Biochemist: The target is the DUF4176 domain-containing protein from Coriobacteriales.
Target sequence: MITNLDWLPVGSVVGLEGGERPVMIAGVMVTDGETSQLWDYLGYPYPEGRQQAGDFFFNKPQINEIYHVGFMNSTACAFQAYVEDKTPEFEEDKAKHKGAK
Starting antibody Fv, HC and LC: VH: DVQLQESGPSLVKPSQTLSLTCSVTGDSITSLGWSWIRKFPGNRLEYMGYVGTDKPSKYNPSLKSRISITRDTSKNQYYLDLNSVTTEDTATYYCANKSLSYWGQGTLVTVSA VL: DIVLTQSPATLSVTPGNSVSLSCRASQSVDMFLHWYQQKSHESPRLLIKYAMARASGIPSRFSGSGSGTDFTLSINSVETEDFGMYFCQQARSFPATFGGGTKLEIK

Predicted starting complex, target first:
């Protein structure tokens, strides 16, 4: 069963704690170039998509609603499996960058 | 390399509480969700529920009034309590991670007078 | 709950031949369908995740296909160690549910 404890595919639309509007997931295992901080997700406002104003960076626990689970084909399934395999390394790297700025 | 191992009694009397422990090694239980599954005689598998890191445990509605799944992060263990058992609860019980990619070896629990 | 119906219940095959196992869901599970093998007195072993992706260490003779409601597990050139039970499992909706299984046995 898919929940906020699982990696959601790109194209998923979620609600965030404290947020007023849905967010579309556009990237996973991302680095914020301004802070060098690692995040589970990069997202954009739904339904507008990417705006000139800043990107949304967030982690799985901030998701309180899943409105849509993104489309998956065979390529996306392979990527999902790859992301799951790399999660331990990513979580270790996140811990190293916690509080870096 | 995650490993899970079930422990607990193999025989429980009707109306008692079935209590099992899952010991996890090779990962911390604080970072993932952790599940209990059972397999009845006749090869029927039933997902019982899970405990997560930051949200309440979630239980199969068929068991909701009788089941509790809890964790002890200091021991890296999580637990199943199933109240008011009957002979219909006789099954092999497995612990597993939430994605069901790592499973314990299973423990047979027989409910009999 | 989403019901998964596996067919056939039993498949008899001579080693070296190929087989296909079917799993049909009562409603769409998108690609959130996994396949497991379980041999006697063992725990389930994940074979295929997300309908099509082989789990780590799984031989290439195993493959998965399908999406939505109709899924297939294929085993090319069945080997003697492949005999046992095969289950599909959906992870789209809570609670996770399993099919009734297909027993793969020697002909």
């Amino acid at each position: 069963m898919i929940t906020n404890l699982d990696w959601l595919p790109v194209g998923s639309v979620v609600g965030l704690e404290g947020g007023e509007r849905p967010v579309m997931i556009a990237g996973v295992m991302v680095t914020d170039g301004e802070t060098s901080q690692l995040w589970d997700y990069l997202g954009y406002p739904y339904p507008e998509g990417r705006q000139q104003a800043g990107d949304f960076f967030f982690n799985k626990p901030q998701i309180n609603e899943i409105y849509h689970v993104g489309f998956m084909n065979s390529t996306a399934c392979a990527f999902q499996a790859y992301v799951e395999d790399k999660t331990p390394e990513f979580e270790e790297d996140k811990a190293k960058h916690k509080g870096a700025k | 390399d995650v490993q899970l191992q079930e422990s607990g009694p193999s025989l429980v009397k009707p109306s008692q509480t079935l209590s099992l422990t899952c010991s996890v090694t090779g990962d911390s239980i604080t970072s993932l969700g952790w599940s209990w599954i059972r397999k009845f005689p006749g090869n029927r598998l039933e997902y019982m529920g899970y405990v997560g890191t930051d949200k309440p445990s979630k239980y199969n509605p068929s068991l909701k009034s009788r089941i509790s799944i809890t964790r002890d992060t200091s021991k890296n263990q999580y637990y199943l309590d199933l109240n008011s058992v009957t002979t219909e609860d006789t099954a092999t019980y497995y612990c597993a991670n939430k994605s069901l990619s790592y499973w314990g070896q299973g423990t047979l629990v027989t409910v009999s007078a | 709950d989403i019901v998964l119906t596996q067919s056939p219940a039993t498949l008899s095959v001579t080693p070296g031949n190929s087989v296909s196992l079917s799993c049909r869901a009562s409603q769409s599970v998108d690609m959130f369908l996994h396949w497991y093998q379980q041999k006697s007195h063992e725990s389930p072993r994940l074979l295929i995740k997300y309908a099509m992706a082989r789990a780590s260490g799984i031989p290439s003779r195993f493959s998965g296909s399908g999406s939505g409601t109709d899924f297939t597990l294929s085993i090319n050139s069945v080997e003697t160690e492949d005999f046992g039970m095969y289950f599909c499992q959906q992870a789209r909706s809570f609670p996770a549910t399993f099919g009734g299984g297909t027993k793969l046995e020697i002909k």
The structures and the outcomes we discuss are both computed by a model, not measured in an assay. Numbering is sequential along each chain. First variant: HC lysine 98 to leucine, LC phenylalanine 32 to leucine and LC alanine 91 to glycine. Is it predicted to bind tighter or looser than the starting design?

Structural biologist: In the start, HC Lys98 in CDR-H3 forms a salt bridge with target Asp6, hydrogen-bonds to Thr3 and the backbone of Met1, and lies against Thr3 and Leu5. LC Phe32 touches Ile2, Val69 and Met72, while LC Ala91 pairs backbone to backbone with Met1 and Ile2. The prediction is much tighter, so all three substitutions become the baseline. The pose shifts: HC Leu98 now rests on Asn4 and Leu5, its backbone hydrogen-bonding to Asn4, and HC Ser99 gains a backbone hydrogen bond to Asp6. LC Leu32 keeps only Ile2, and LC Gly91 has little contact. Leucine probably suits the greasy side of Leu5, but the three changes can't be separated.

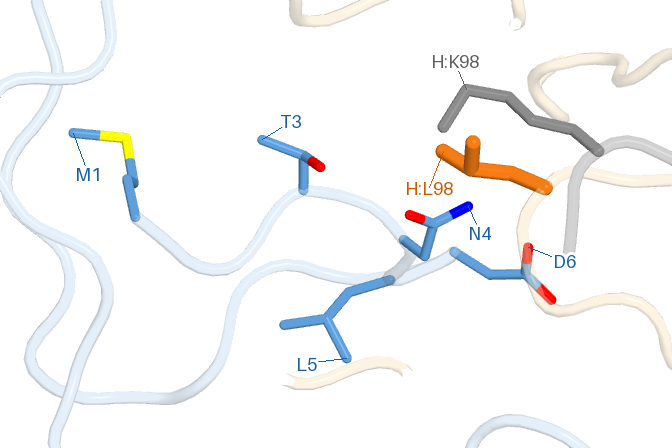
HC lysine 98 (gray) to leucine (orange), with target residues Met1, Thr3, Asn4, Leu5 and Asp6 in blue. Dashes in these pictures mark polar contacts in a single prediction; some don't hold up in repeat predictions, and the text doesn't count them.

Biochemist: What is predicted to happen to binding with HC lysine 55 to arginine plus LC leucine 32 back to phenylalanine?

Structural biologist: HC Lys55, in CDR-H2, only grazes target Ile66, and LC Leu32 sits on Ile2. Predicted binding is roughly unchanged, so the baseline stays. Yet the contacts look richer: the Arg55 side chain hydrogen-bonds to the backbone of Thr3 and Leu5, and Phe32 reaches Ile2, Met72 and Cys77. The contacts don't explain why this brings no gain.

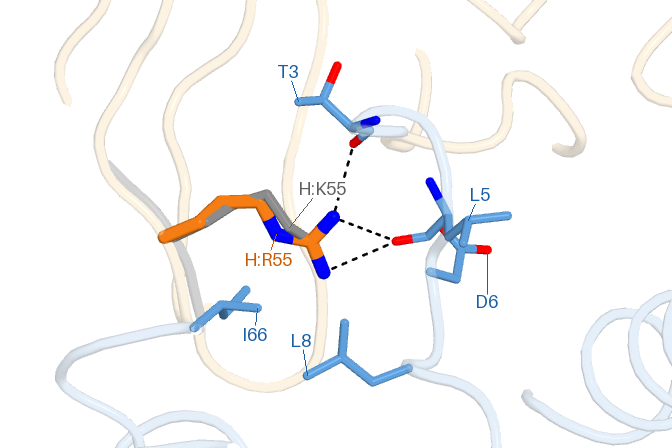
HC lysine 55 to arginine, with target residues Thr3, Leu5, Asp6, Leu8 and Ile66.

Biochemist: My supervisor wants this one checked: HC serine 28 to glycine, HC leucine 98 to valine and LC lysine 49 to tyrosine. Is it predicted to be a better binder than the baseline?

Structural biologist: HC Ser28 has no lasting contact. HC Leu98 covers Asn4 and Leu5, and LC Lys49, a framework residue, forms salt bridges with target Glu84 and Asp85 and rests on Ala81. The prediction is a much poorer binder, and the baseline is kept. The model can't place this variant reliably, so there are no new contacts to trust. One likely factor is that tyrosine lacks the positive charge that answers Glu84 and Asp85.

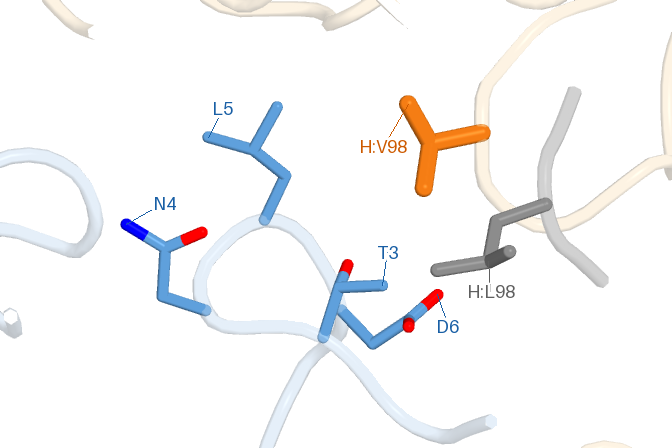
HC leucine 98 to valine, with target residues Thr3, Asn4, Leu5 and Asp6.

Biochemist: Next, HC leucine 98 to threonine, HC serine 99 to asparagine and LC methionine 31 to valine. Tighter or looser?

Structural biologist: HC Leu98 has the contacts just described. HC Ser99 hydrogen-bonds to Asp6 through both backbone and side chain, and LC Met31 in CDR-L1 lies against Ser74 and Cys77. The model expects far looser binding, and the baseline stands. No dependable pose emerges. Threonine is smaller and more polar than leucine, so it probably covers Leu5 less well, though any of the three could be at fault.

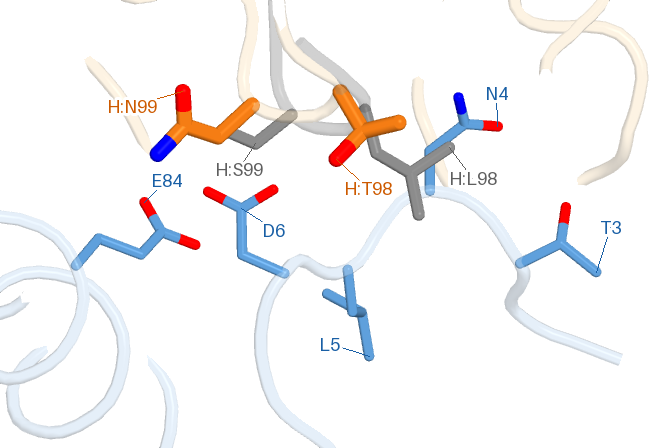
HC leucine 98 to threonine and HC serine 99 to asparagine, laid onto the earlier design's pose, with target residues Thr3, Asn4, Leu5, Asp6 and Glu84.

Biochemist: And if we go with HC isoleucine 29 to methionine, HC tyrosine 102 to tryptophan and LC arginine 92 to leucine?

Structural biologist: All three old residues touch the target lightly: HC Ile29 near Thr87 and Pro88, HC Tyr102 near Pro88, and LC Arg92 near Met1 and Ile2. Predicted binding gets much weaker, so nothing is carried forward. The variant's placement is too uncertain to read, and such slight contacts don't explain so large a drop.

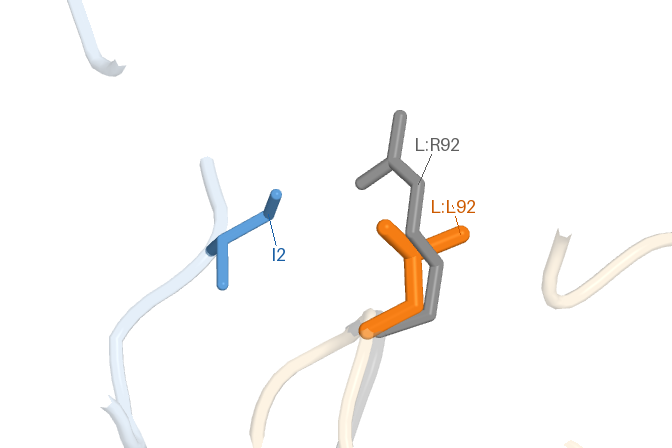
LC arginine 92 to leucine, laid onto the earlier design's pose, with target residue Ile2.

Biochemist: Another for my supervisor: is LC methionine 31 to leucine with LC lysine 49 to tryptophan predicted to beat the baseline?

Structural biologist: LC Met31 sits on Ser74 and Cys77, and LC Lys49 holds its salt bridges to Glu84 and Asp85. No, it's predicted to be a far poorer binder, and the baseline remains. The pose is again unreliable. Tryptophan, like tyrosine earlier, can't replace lysine's charge, which is a plausible reason, but leucine 31 may contribute.

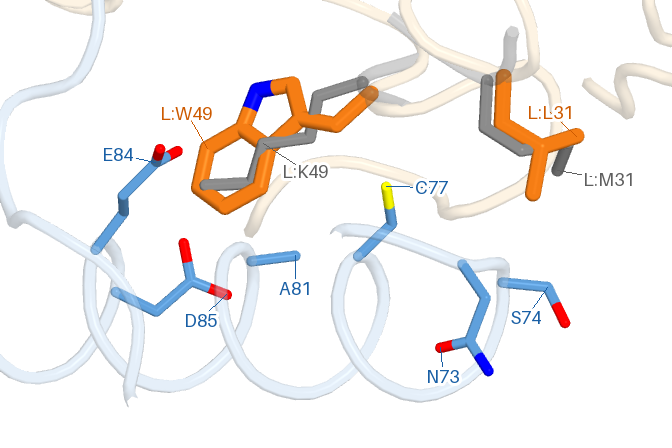
LC lysine 49 to tryptophan and LC methionine 31 to leucine, laid onto the earlier design's pose, with target residues Asn73, Ser74, Cys77, Ala81, Glu84 and Asp85.

Biochemist: HC serine 99 to threonine, LC tyrosine 50 to phenylalanine and LC arginine 92 to lysine: tighter or looser?

Structural biologist: HC Ser99 has its paired hydrogen bonds to Asp6. LC Tyr50 in CDR-L2 lies across Cys77, Gln80, Ala81 and Glu84 and hydrogen-bonds to Glu84, while LC Arg92 touches Met1 and Ile2 only lightly. The prediction is much looser, so the baseline holds. There is no trustworthy new interface. Phenylalanine lacks tyrosine's hydroxyl and so can't hydrogen-bond to Glu84, which may matter here.

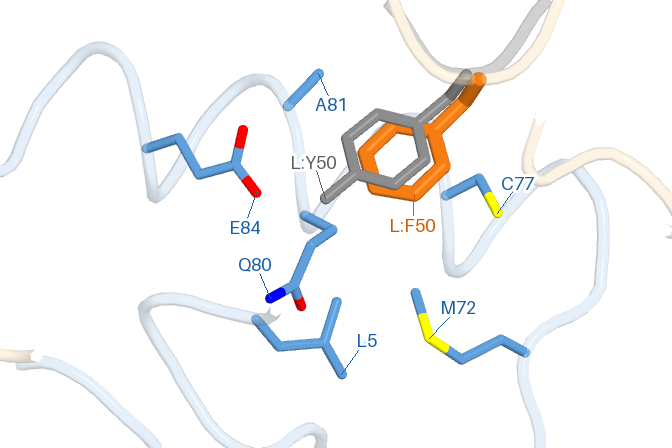
LC tyrosine 50 to phenylalanine, laid onto the earlier design's pose, with target residues Leu5, Met72, Cys77, Gln80, Ala81 and Glu84.

Biochemist: What does the model expect from HC threonine 53 to glutamine with LC tyrosine 50 to threonine?

Structural biologist: HC Thr53 makes slight contact with Lys60 and Pro61, and LC Tyr50 has the broad helix contact we just covered. Binding is predicted to weaken greatly, and the baseline is unchanged. The model again finds no settled arrangement. Threonine has no aromatic ring to cover that helix, a likely cost, though glutamine 53 isn't cleared.

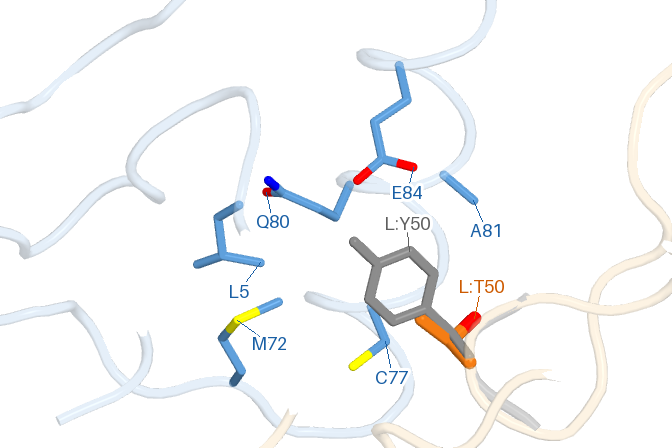
LC tyrosine 50 to threonine, laid onto the earlier design's pose, with target residues Leu5, Met72, Cys77, Gln80, Ala81 and Glu84.

Biochemist: My supervisor also asks about HC serine 31 to alanine, HC asparagine 97 to phenylalanine and HC serine 101 to glutamate. Is that predicted to be the better binder?

Structural biologist: HC Ser31 brushes Lys60, HC Asn97 hydrogen-bonds to Asp6, and HC Ser101 comes close to Asp6. No, it's predicted to be much poorer, and the baseline stays. The new side chains can't be positioned with confidence. Glutamate 101 would bring negative charge towards Asp6, so repulsion is one possible reason.

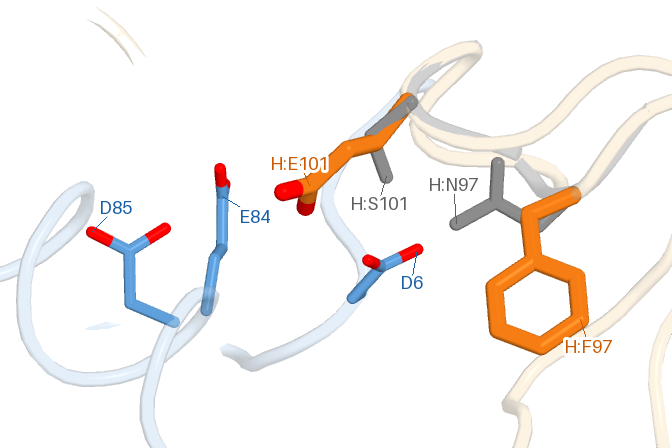
HC serine 101 to glutamate and HC asparagine 97 to phenylalanine, laid onto the earlier design's pose, with target residues Asp6, Glu84 and Asp85.

Biochemist: HC tyrosine 50 to leucine, HC leucine 98 to tyrosine and HC serine 99 to valine. Tighter or looser?

Structural biologist: HC Tyr50 in CDR-H2 only skims Thr3, whereas HC Leu98 and Ser99 carry the Asn4, Leu5 and Asp6 contacts. The model predicts far looser binding, so the baseline is retained. It offers no firm pose. Valine can't supply serine's side-chain hydrogen bond to Asp6, which probably hurts, but three changes arrive together.

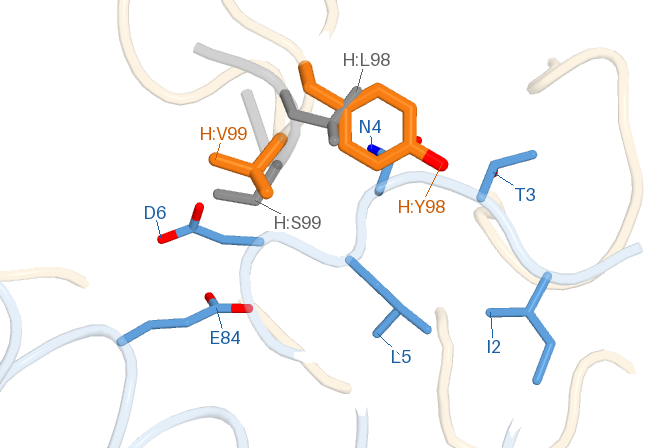
HC leucine 98 to tyrosine and HC serine 99 to valine, with target residues Ile2, Thr3, Asn4, Leu5, Asp6 and Glu84.

Biochemist: What happens to predicted binding with HC tyrosine 50 to arginine and HC tyrosine 102 to tryptophan?

Structural biologist: HC Tyr50 lightly touches Thr3, and HC Tyr102 lightly touches Pro88. Binding is predicted to be much weaker, and the baseline stays. This time there is a pose to read, and it has shifted. Arg50 finds no stable partner, Trp102 touches Pro88 no more than before, and contacts elsewhere disappear: HC Leu32 with Asp6, the HC Leu98 backbone with Asn4, and LC Leu32 with Ile2. The loss fits that shift, but what causes it is unclear.

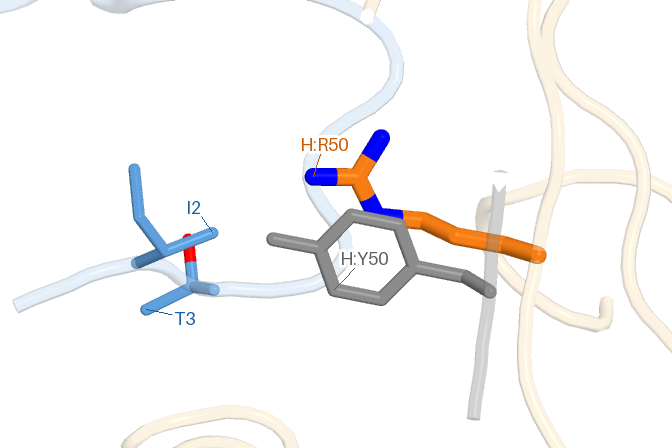
HC tyrosine 50 to arginine, with target residues Ile2 and Thr3.

Biochemist: For my supervisor again: HC serine 28 to threonine with HC leucine 98 to valine. Better than the baseline?

Structural biologist: HC Ser28 has no steady contact, and HC Leu98 sits on Asn4 and Leu5. No, the prediction is a far poorer binder, and the baseline is kept. The pose can't be trusted. Valine is smaller than leucine and probably fills the space by Leu5 less well. Suspicion falls on position 98, but the pair doesn't prove it.

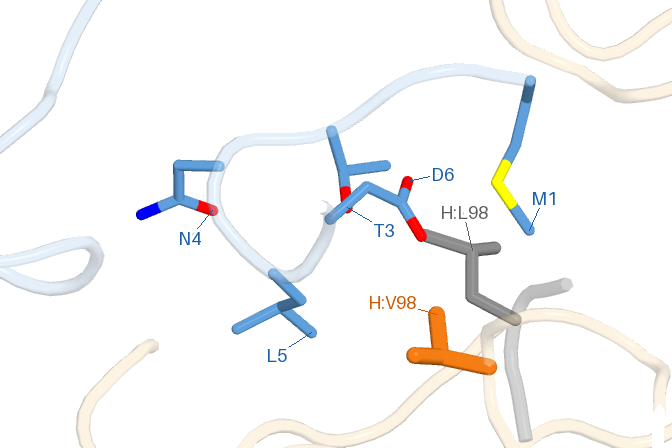
HC leucine 98 to valine, with target residues Met1, Thr3, Asn4, Leu5 and Asp6.

Biochemist: HC serine 31 to glycine and LC alanine 53 to tyrosine: tighter or looser?

Structural biologist: HC Ser31 brushes Lys60, and LC Ala53 in CDR-L2 has slight contact with Ala81. The prediction is tighter, a plain gain, so both substitutions enter the baseline. Tyr53 now lies against Ala78 and Ala81, while Gly31 has no steady contact. The larger aromatic side chain probably helps by covering more of the helix, though glycine's share is untested.

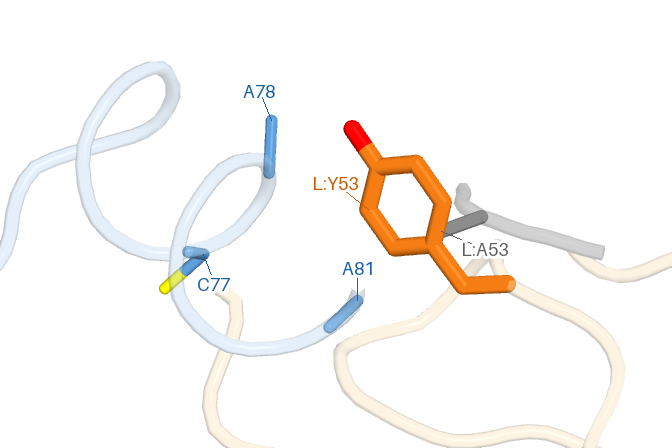
LC alanine 53 to tyrosine, with target residues Cys77, Ala78 and Ala81.

Biochemist: On that new baseline, what is expected from HC lysine 55 to aspartate, HC serine 99 to aspartate and HC leucine 100 to valine?

Structural biologist: HC Lys55 slightly touches Asn64, HC Ser99 hydrogen-bonds to Asp6, and HC Leu100 just reaches Asn4. Predicted binding drops sharply, and the baseline stays. No reliable contacts replace the old ones. Aspartate 99 would face target Asp6 with like charge, a likely penalty, though the other two changes could add to it.

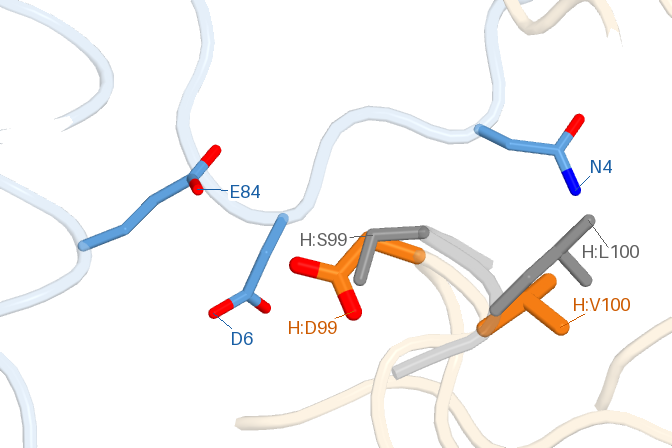
HC serine 99 to aspartate and HC leucine 100 to valine, with target residues Asn4, Asp6 and Glu84.

Biochemist: My supervisor asks about HC leucine 98 to histidine, LC leucine 32 to valine and LC glycine 91 to lysine. Is it predicted to be the better binder?

Structural biologist: HC Leu98 holds Asn4 and Leu5, LC Leu32 rests on Ile2 and Met72, and LC Gly91 pairs backbone to backbone with Thr3. No, it's predicted to be far poorer, and the baseline stands. The pose shifts, yet new contacts are plentiful: His98 hydrogen-bonds to Thr3 and Asp6, and Lys91 forms a salt bridge with Asp6. Val32 keeps Met72 but loses Ile2, and HC Tyr47 loses its hydrogen bond to Asn4. The new polar contacts probably don't repay what the shift gives up.

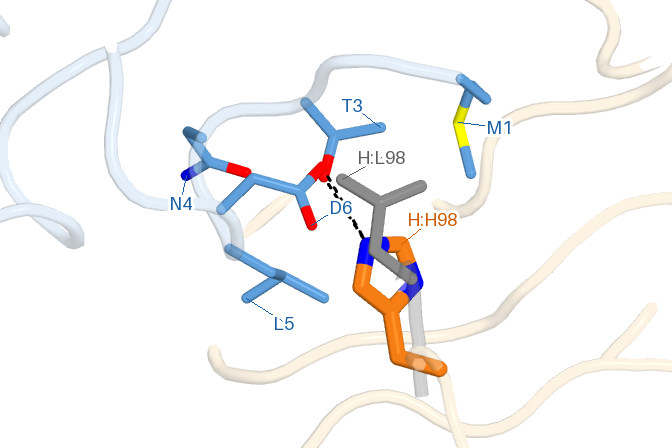
HC leucine 98 to histidine, with target residues Met1, Thr3, Asn4, Leu5 and Asp6.

Biochemist: So which design is the overall best?

Structural biologist: The one with HC glycine 31 and leucine 98, and LC leucine 32, tyrosine 53 and glycine 91. It is predicted to bind far better than the start.
Final design, HC and LC: VH: DVQLQESGPSLVKPSQTLSLTCSVTGDSITGLGWSWIRKFPGNRLEYMGYVGTDKPSKYNPSLKSRISITRDTSKNQYYLDLNSVTTEDTATYYCANLSLSYWGQGTLVTVSA VL: DIVLTQSPATLSVTPGNSVSLSCRASQSVDMLLHWYQQKSHESPRLLIKYAMYRASGIPSRFSGSGSGTDFTLSINSVETEDFGMYFCQQGRSFPATFGGGTKLEIK

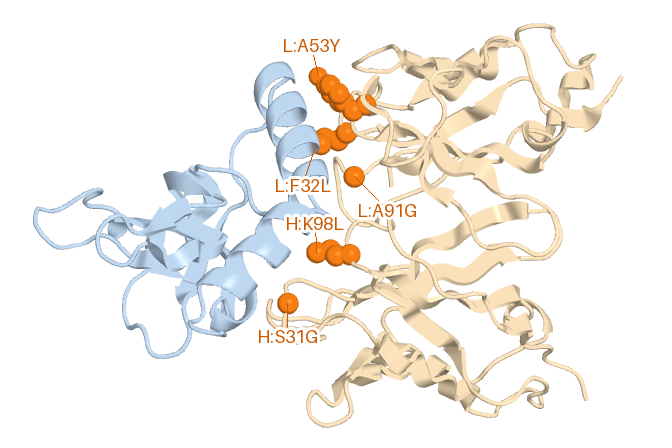
The whole final complex, with the target pale blue, the binder pale orange and the side chains that differ from the start as orange spheres.

Biochemist: What does this target want from a binder?

Structural biologist: The predictions favor two anchor regions. At the target's N-terminal stretch, HC 98 seems to want leucine: valine, threonine, tyrosine and histidine all appear in much weaker variants, always alongside other changes. HC 99 favors a small, polar serine beside Asp6; asparagine, threonine, valine and aspartate all coincide with large losses. Added negative charge near Asp6 looks unwise.

On the helix, LC 49 favors lysine facing Glu84 and Asp85, and LC 50 favors tyrosine, which offers both a ring and a hydrogen bond to Glu84. LC 53 appears to welcome an aromatic side chain over Ala78 and Ala81. LC 31 is best left as methionine, though its replacements were never tested alone.

Biochemist: And where is there freedom?

Structural biologist: HC 55 tolerates arginine and LC 32 tolerates phenylalanine, at least together. Elsewhere, light contact doesn't mean freedom: variants changing HC 50, HC 102 or LC 92 all fare much worse, for reasons the contacts leave open. Nor is a new salt bridge a gain in itself if the pose has to move to make it.